User: The target is bacterial rubrerythrin.

Target sequence: MVQNDQTAQNLRSAFAGESMAYQRYIVWGEKAKEEGFENVALLFKAIANAEQVHAGNHFRAHANEEGGFLVAGGGEFGYSSTSENLVGAIAGEEGEIEQMYPAYSLVAKDQGESEAVRSFHYALEAEQIHAKLFRDAKEHVDQGQDIELEYVSICQVCGHTVVDDIPEKCPVCGEPSSEFRKFTKQIVSE

Starting binder sequence: SKEERLAQLRQEQRELEQAFNDTNNDILINGHKMSPERLKELFARLGQLAKQLVKVYKQIRALQ

The predicted pose of the binder on its target:
């Protein structure tokens, strides 16, 4: 439970950012599917779920700060080609990796906010993978090609993201393979 | 005095938290419109403010 105002504010900012990322990736995934990049669409949908996991962890770590808050949230707005949308996805992930989560973690560690530290750590570890996957996707899309993958799996505890595998245990949080949610392309929709 | 030192540190804490929050909010709200160089400057500033906050927090704890 958060005790320190600065870490509580950082958790709110992170929650807002992750919540916005979730929705952007859902919408951008739909655009990728419309453009015929079905595996990029799957990647967006799976990573959107990872952002839900991160946002949930931030929210639960904040839990004892009740009430309404005016929260500044930032995100890369834009709705265009999949190539341009991936620019926004990459920019968002890399900004979080480079400075925001490390700064939040430094403060939270000093303040003894162990749940916040864990929540920021889980997000930071996943975002490094997301940035790499989105960069690879952009390289393919810029050549008019889809990426090659069969499925993506997401650890429901920490948001760890794995392509074409389900680890025996999560290398980030240590939870068993049963905590992974598998994302595949659907053949039939209702 | 200890009381005067603590009051000075609390004021410094408030100022640093404001600067941290202002920098953080500027990145969150305006980062998409910034040059890569400007954004890198603000990220570095955020990290530096976090380190300064930690120093002040430690000094306050040492007096309590």
């Amino acid at each position: 439970m958060v005790q320190n105002d600065q870490t509580a504010q950082n958790l709110r900012s992170a929650f807002a950012g992750e919540s916005m990322a979730y929705q952007r990736y859902i919408v951008w995934g739909e655009k990728a599917k419309e453009e015929g990049f079905e595996n990029v669409a799957l990647l967006f949908k799976a990573i959107a779920n990872a952002e839900q996991v991160h946002a949930g962890n931030h929210f639960r770590a904040h839990a004892n700060e009740e009430g309404g808050f005016l929260v500044a949230g930032g995100g890369e707005f834009g709705y265009s080609s999949t190539s341009e949308n991936l620019v926004g996805a990459i920019a968002g992930e890399e900004g979080e990796i480079e400075q925001m989560y490390p700064a939040y973690s430094l403060v939270a560690k000093d303040q003894g906010e162990s749940e916040a530290v864990r929540s920021f750590h889980y997000a930071l570890e996943a975002e490094q993978i997301h940035a790499k996957l989105f960069r690879d996707a952009k390289e393919h899309v810029d050549q008019g090609q889809d990426i090659e993958l069969e499925y993506v799996s997401i650890c429901q505890v920490c948001g760890h993201t794995v392509v074409d595998d389900i680890p025996e245990k999560c290398p980030v949080c240590g939870e068993p393979s049963s905590e992974f949610r598998k994302f595949t392309k659907q053949i039939v929709s209702e | 005095s200890k009381e005067e030192r603590l009051a000075q540190l609390r004021q410094e804490q408030r100022e640093l938290e404001q600067a941290f929050n202002d920098t953080n909010n500027d990145i969150l709200i305006n980062g998409h419109k910034m040059s890569p160089e400007r954004l890198k400057e603000l990220f570095a500033r955020l990290g530096q403010l976090a380190k300064q906050l930690v120093k002040v927090y430690k000094q306050i704890r040492a007096l309590q």

Model: All structures and binding outcomes here are computed predictions, not measurements.

User: Is the binder worse after I27V+R61H than the starting baseline?

Model: Yes, it is predicted to bind far worse. In the baseline, binder Ile27 rests against target Met100, and binder Arg61 forms a salt bridge with target Asp110. The variant has no reliable pose. Valine is shorter and histidine mostly uncharged, so either mutation could be responsible.

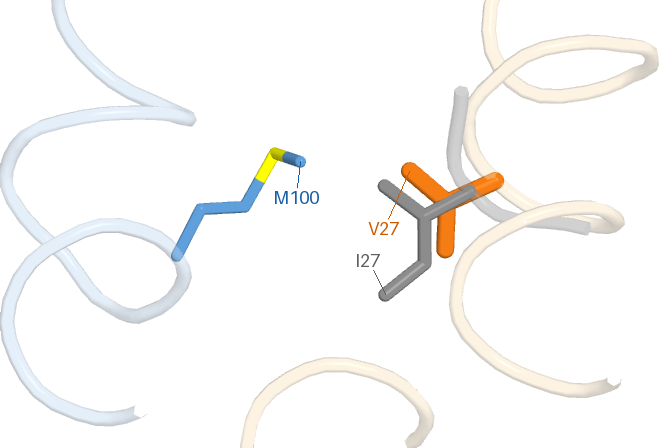
I27V is overlaid on the baseline pose near target Met100, with the old side chain gray, the new one orange and target residues blue. In every panel, a dashed line is a polar contact in that particular model; the text follows the consensus of the predictions, so the two can differ.

User: Does F20W make the association less stable?

Model: Yes, the modelled association is far less stable. Binder Phe20, on helix 1, nestles against target Gln6, Ala103 and Tyr104. No dependable placement emerges with tryptophan, suggesting that its larger ring does not fit.

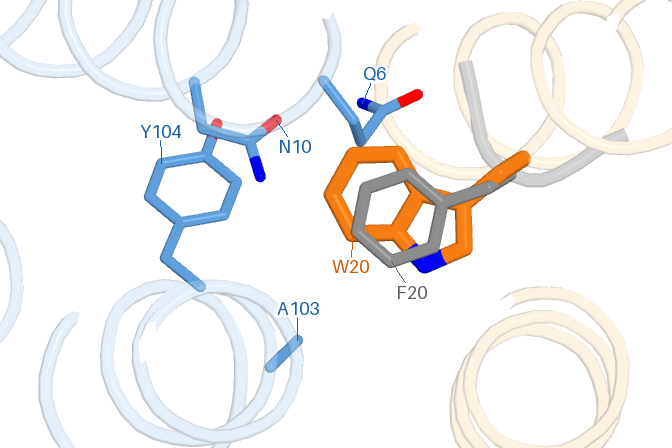
F20W is shown with target Gln6, Asn10, Ala103 and Tyr104.

User: Does L28F+F43L make the binder stick better?

Model: No, predicted binding is probably worse. Binder Phe28 keeps leucine's contacts with target Gly74 and Met100 and adds Ser13, Ala72 and Gly73. On helix 2, binder Leu43 keeps target Gln99 but loses Gly95. Crowding at 28 or losing the ring at 43 might outweigh the added contacts.

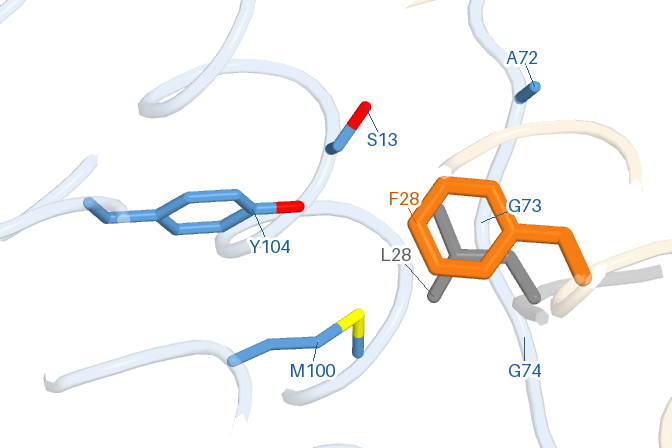
L28F is shown with target Ser13, Ala72, Gly73, Gly74 and Met100.

User: Is A50G+R61E predicted to be the better binder?

Model: No, it is predicted to be far worse, with no trustworthy pose. Binder Ala50 normally sits against target Ala103. Glycine removes that methyl group and may loosen helix 2, while binder Glu61 could repel target Asp110, which arginine attracts.

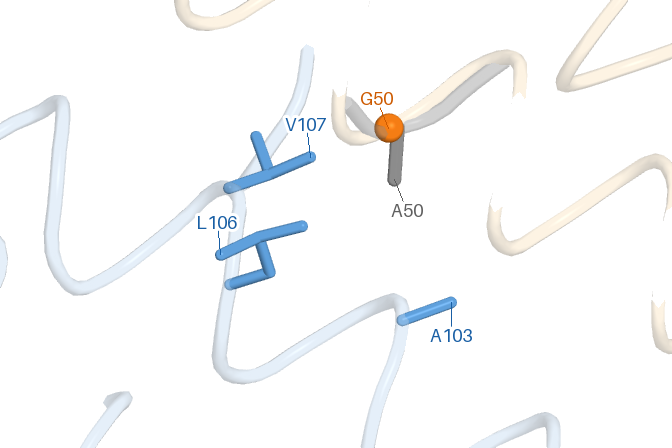
A50G is overlaid on the baseline pose beside target Ala103, Leu106 and Val107.

User: Does N21H+R61H disrupt the association?

Model: Yes, severe disruption is predicted, leaving the binder's placement uncertain. Binder Asn21 hydrogen-bonds to target Gln6 and Gln9, which a bulkier histidine may fail to do. However, binder Arg61 is also replaced, so the effects cannot be separated.

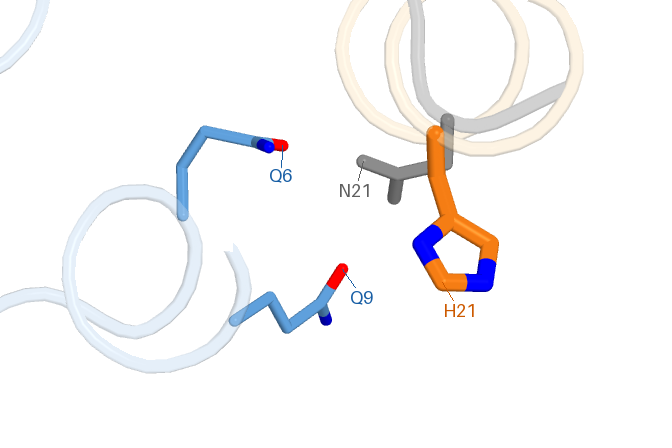
N21H is shown with target Gln6 and Gln9.

User: In which direction does R61K push binding?

Model: Sharply downward in the prediction, with no reliable pose. Lysine keeps the positive charge, so the bridge to target Asp110 seems to need arginine's reach or its flat, hydrogen-bonding guanidinium group.

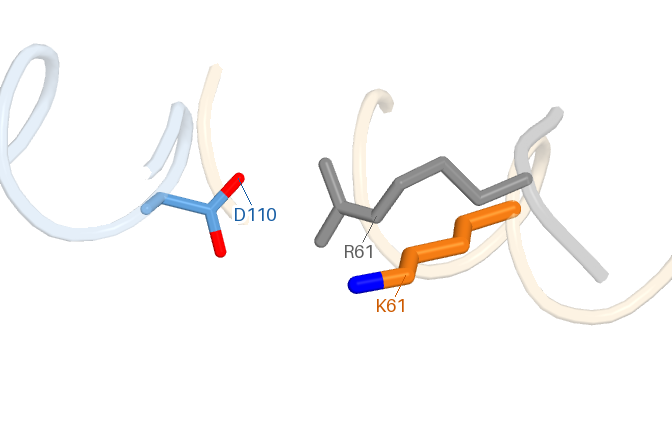
R61K is shown with target Asp110.

User: Is the binder worse than the baseline after F20V+Y57I?

Model: Yes, it is expected to bind far worse, and its pose is unresolved. Valine probably underfills the space around binder Phe20. Binder Tyr57 lies against target Asp110 and Gln111 and hydrogen-bonds to the latter, which isoleucine's side chain cannot do. Either loss could matter.

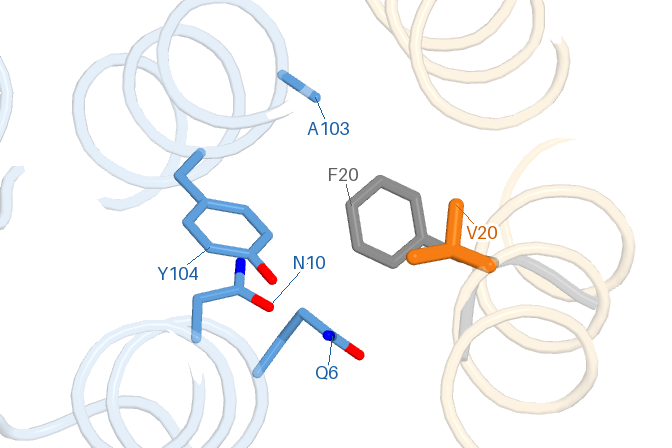
F20V is shown with target Gln6, Asn10, Ala103 and Tyr104.

User: Does R10Q+G47A make the association less stable?

Model: No, it is predicted to be more stable, and this variant becomes the baseline. Binder position 10 has no persistent target contact before or after, and position 47 only grazes target Ala103 either way, so contacts do not explain the gain. Alanine may steady helix 2, but neither mutation is tested alone.

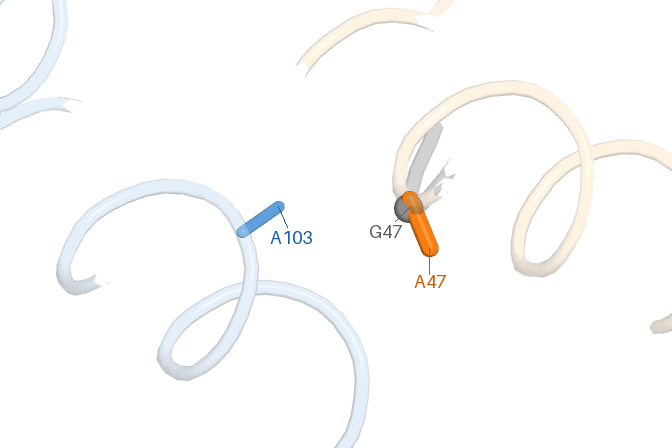
G47A is shown with target Ala103.

User: Does V54L+Y57H make the binder stick better?

Model: No, computed binding is far worse, with no credible placement. In the baseline, binder Val54 meets target Leu106 and Asp110, and binder Tyr57 meets target Gln111. Leucine may crowd the target helix, or histidine may fall short of it.

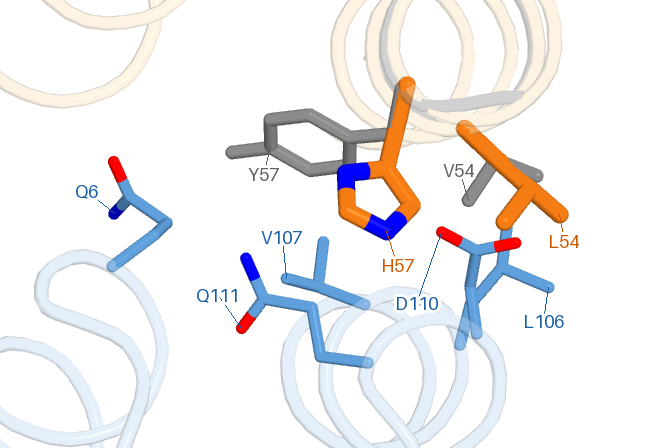
V54L+Y57H is overlaid on the baseline pose near target Leu106, Val107, Asp110 and Gln111.

User: Is E17Y+A50L predicted to be the better binder?

Model: No, it is predicted to be far worse and cannot be placed reliably. Binder Glu17 only brushes target Gln6, whereas binder Ala50 lies directly against target Ala103. Leucine could wedge the helices apart, though the new tyrosine may also contribute.

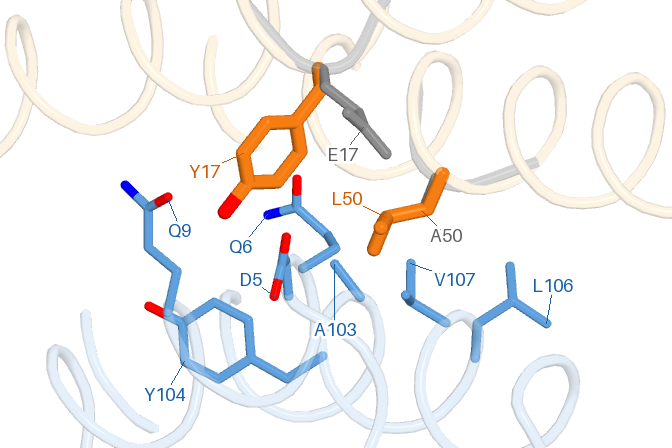
E17Y+A50L is overlaid on the baseline pose near target Gln6, Gln9, Ala103 and Val107.

User: Does F20M+N25Q disrupt the association?

Model: Yes, the modelled association is much weaker. Binder Met20 keeps target Gln6 and Tyr104 but trades Ala103 for Val107. Binder position 25 loses its faint touch on target Ala72, and binder Ile27 leaves target Met100. Flexible methionine may replace a flat ring poorly, though N25Q could share the blame.

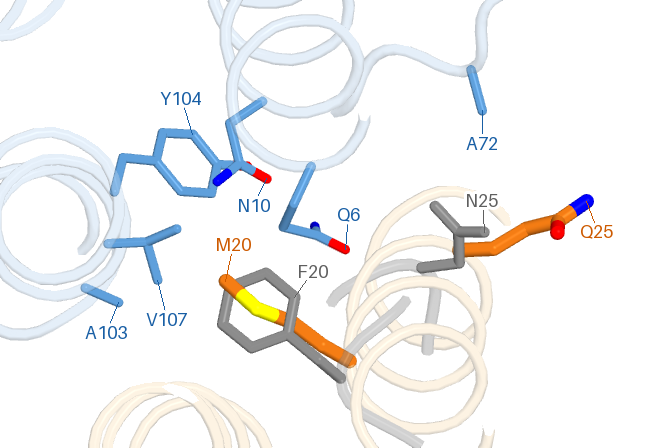
F20M+N25Q is shown with target Gln6, Ala72, Ala103, Tyr104 and Val107.

User: In which direction does N24R push binding?

Model: Upward in the prediction, so it joins the baseline. Binder Asn24 contacts target Met100 and Tyr104, hydrogen-bonding to the tyrosine. Arginine still lies against both, but hydrogen-bonds to target Asn10 instead and reaches Ser13. Its long chain plausibly covers nonpolar surface while its tip finds a polar partner. The gain comes despite binder Ile27 losing target Met100.

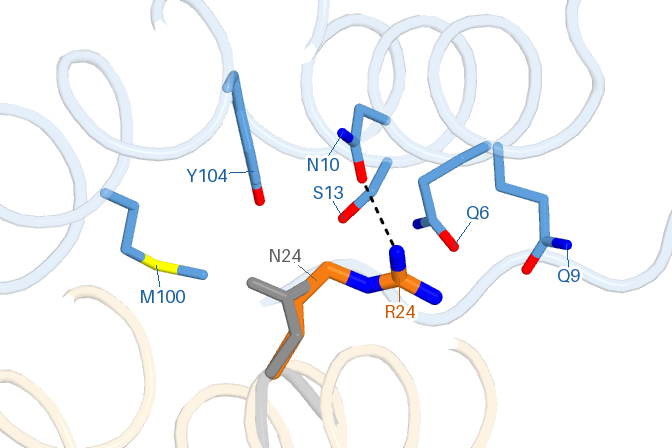
N24R is shown with target Asn10, Ser13, Met100 and Tyr104.

User: Is the binder worse than the baseline after F43Y?

Model: No, it is predicted to bind about the same, and the baseline stays. The binder's ring keeps target Gln99 and Met100 but loses Gly95 and Glu96. Meanwhile, binder Glu17 settles against target Gln6, and binder Lys51 leaves target Leu106. The added hydroxyl appears to be tolerated.

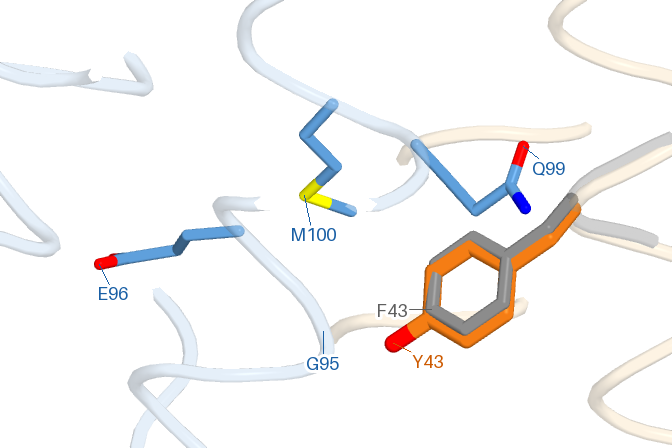
F43Y is shown with target Gly95, Glu96, Gln99 and Met100.

User: Does F20L+L28Y make the association less stable?

Model: Yes, predicted stability falls steeply. Binder Leu20 only skims target Gln6 and Asn10, giving up Ala103 and Tyr104. Binder Tyr28 keeps target Gly73, Gly74 and Met100, adds Ala72 and hydrogen-bonds to Ser13, while binder Ile27 regains Met100. The lost packing at 20 is a likely cause, though a ring at 28 may also hurt.

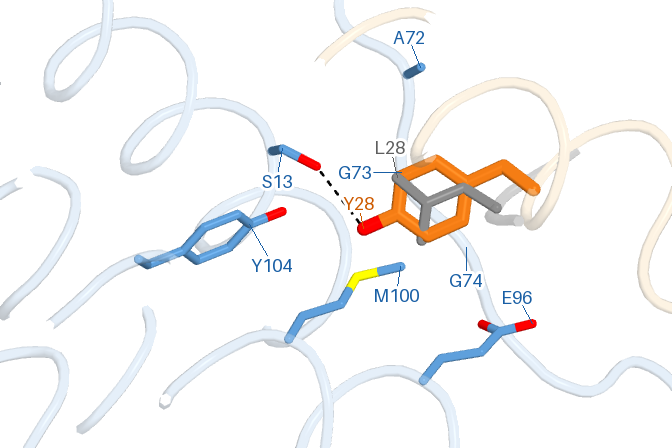
L28Y is shown with target Ser13, Ala72, Gly73, Gly74 and Met100.

User: Does H32F+F43Y make the binder stick better?

Model: Yes, predicted binding improves, and both mutations enter the baseline. Binder position 32 hardly reaches target Glu76 with either side chain. Binder Tyr43 keeps target Gly95, Gln99 and Met100 but loses Glu96. Binder Ile27 returns to target Met100, and binder Lys51 leaves target Leu106. Since F43Y alone changes little, H32F or the pairing seems responsible, though the contacts do not clearly show why.

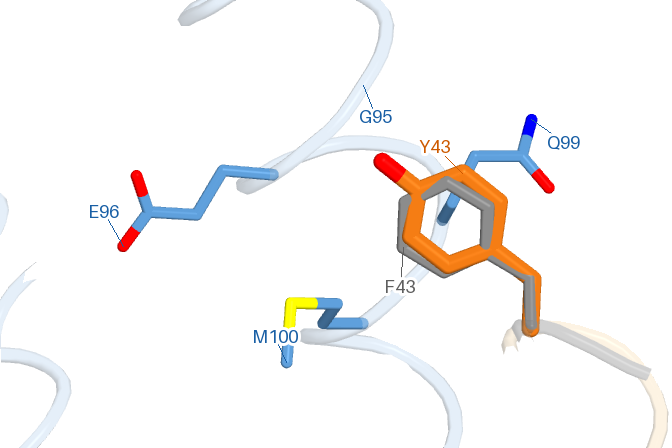
F43Y is shown with target Gly95, Glu96, Gln99 and Met100.

User: Which design is best overall?

Model: The one carrying R10Q+N24R+H32F+F43Y+G47A is predicted to bind far better than the start, with a confidently modelled interface.

Final sequence: SKEERLAQLQQEQRELEQAFNDTRNDILINGFKMSPERLKELYARLAQLAKQLVKVYKQIRALQ

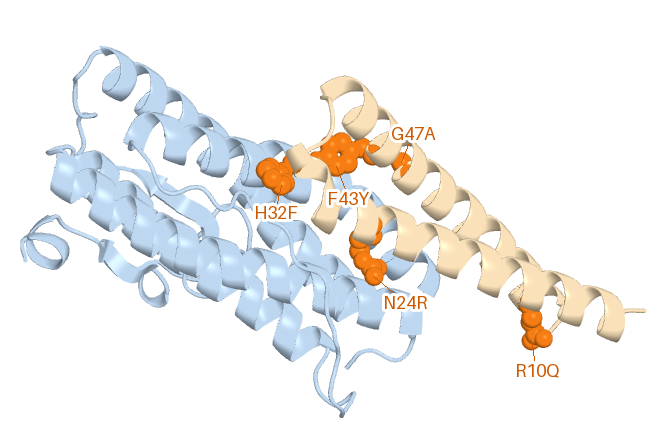
The final complex shows the target in pale blue, the binder in pale orange and the mutated side chains as orange spheres.

User: What does this target want from a binder?

Model: On binder helix 1, the predictions favor phenylalanine at 20 against target Gln6, Ala103 and Tyr104, and a long arginine at 24 reaching target Asn10. The best design also keeps the amide of Asn21 for target Gln6 and Gln9, and aliphatic Ile27 and Leu28 around target Met100.

On helix 2, they favor an aromatic ring at 43 beside target Gln99, nonpolar Leu46 and small Ala50 against target Ala103, compact Val54 by target Leu106, Tyr57 hydrogen-bonding to target Gln111, and arginine at 61 for target Asp110. Binder Gln10, Phe32 and Ala47 accompany predicted gains with little or no direct contact.

The predictions argue most directly against replacing binder Phe20 or Arg61, even with similar residues. Rings at 28, and glycine or leucine at 50, also look unfavorable, although that evidence comes only from paired mutations.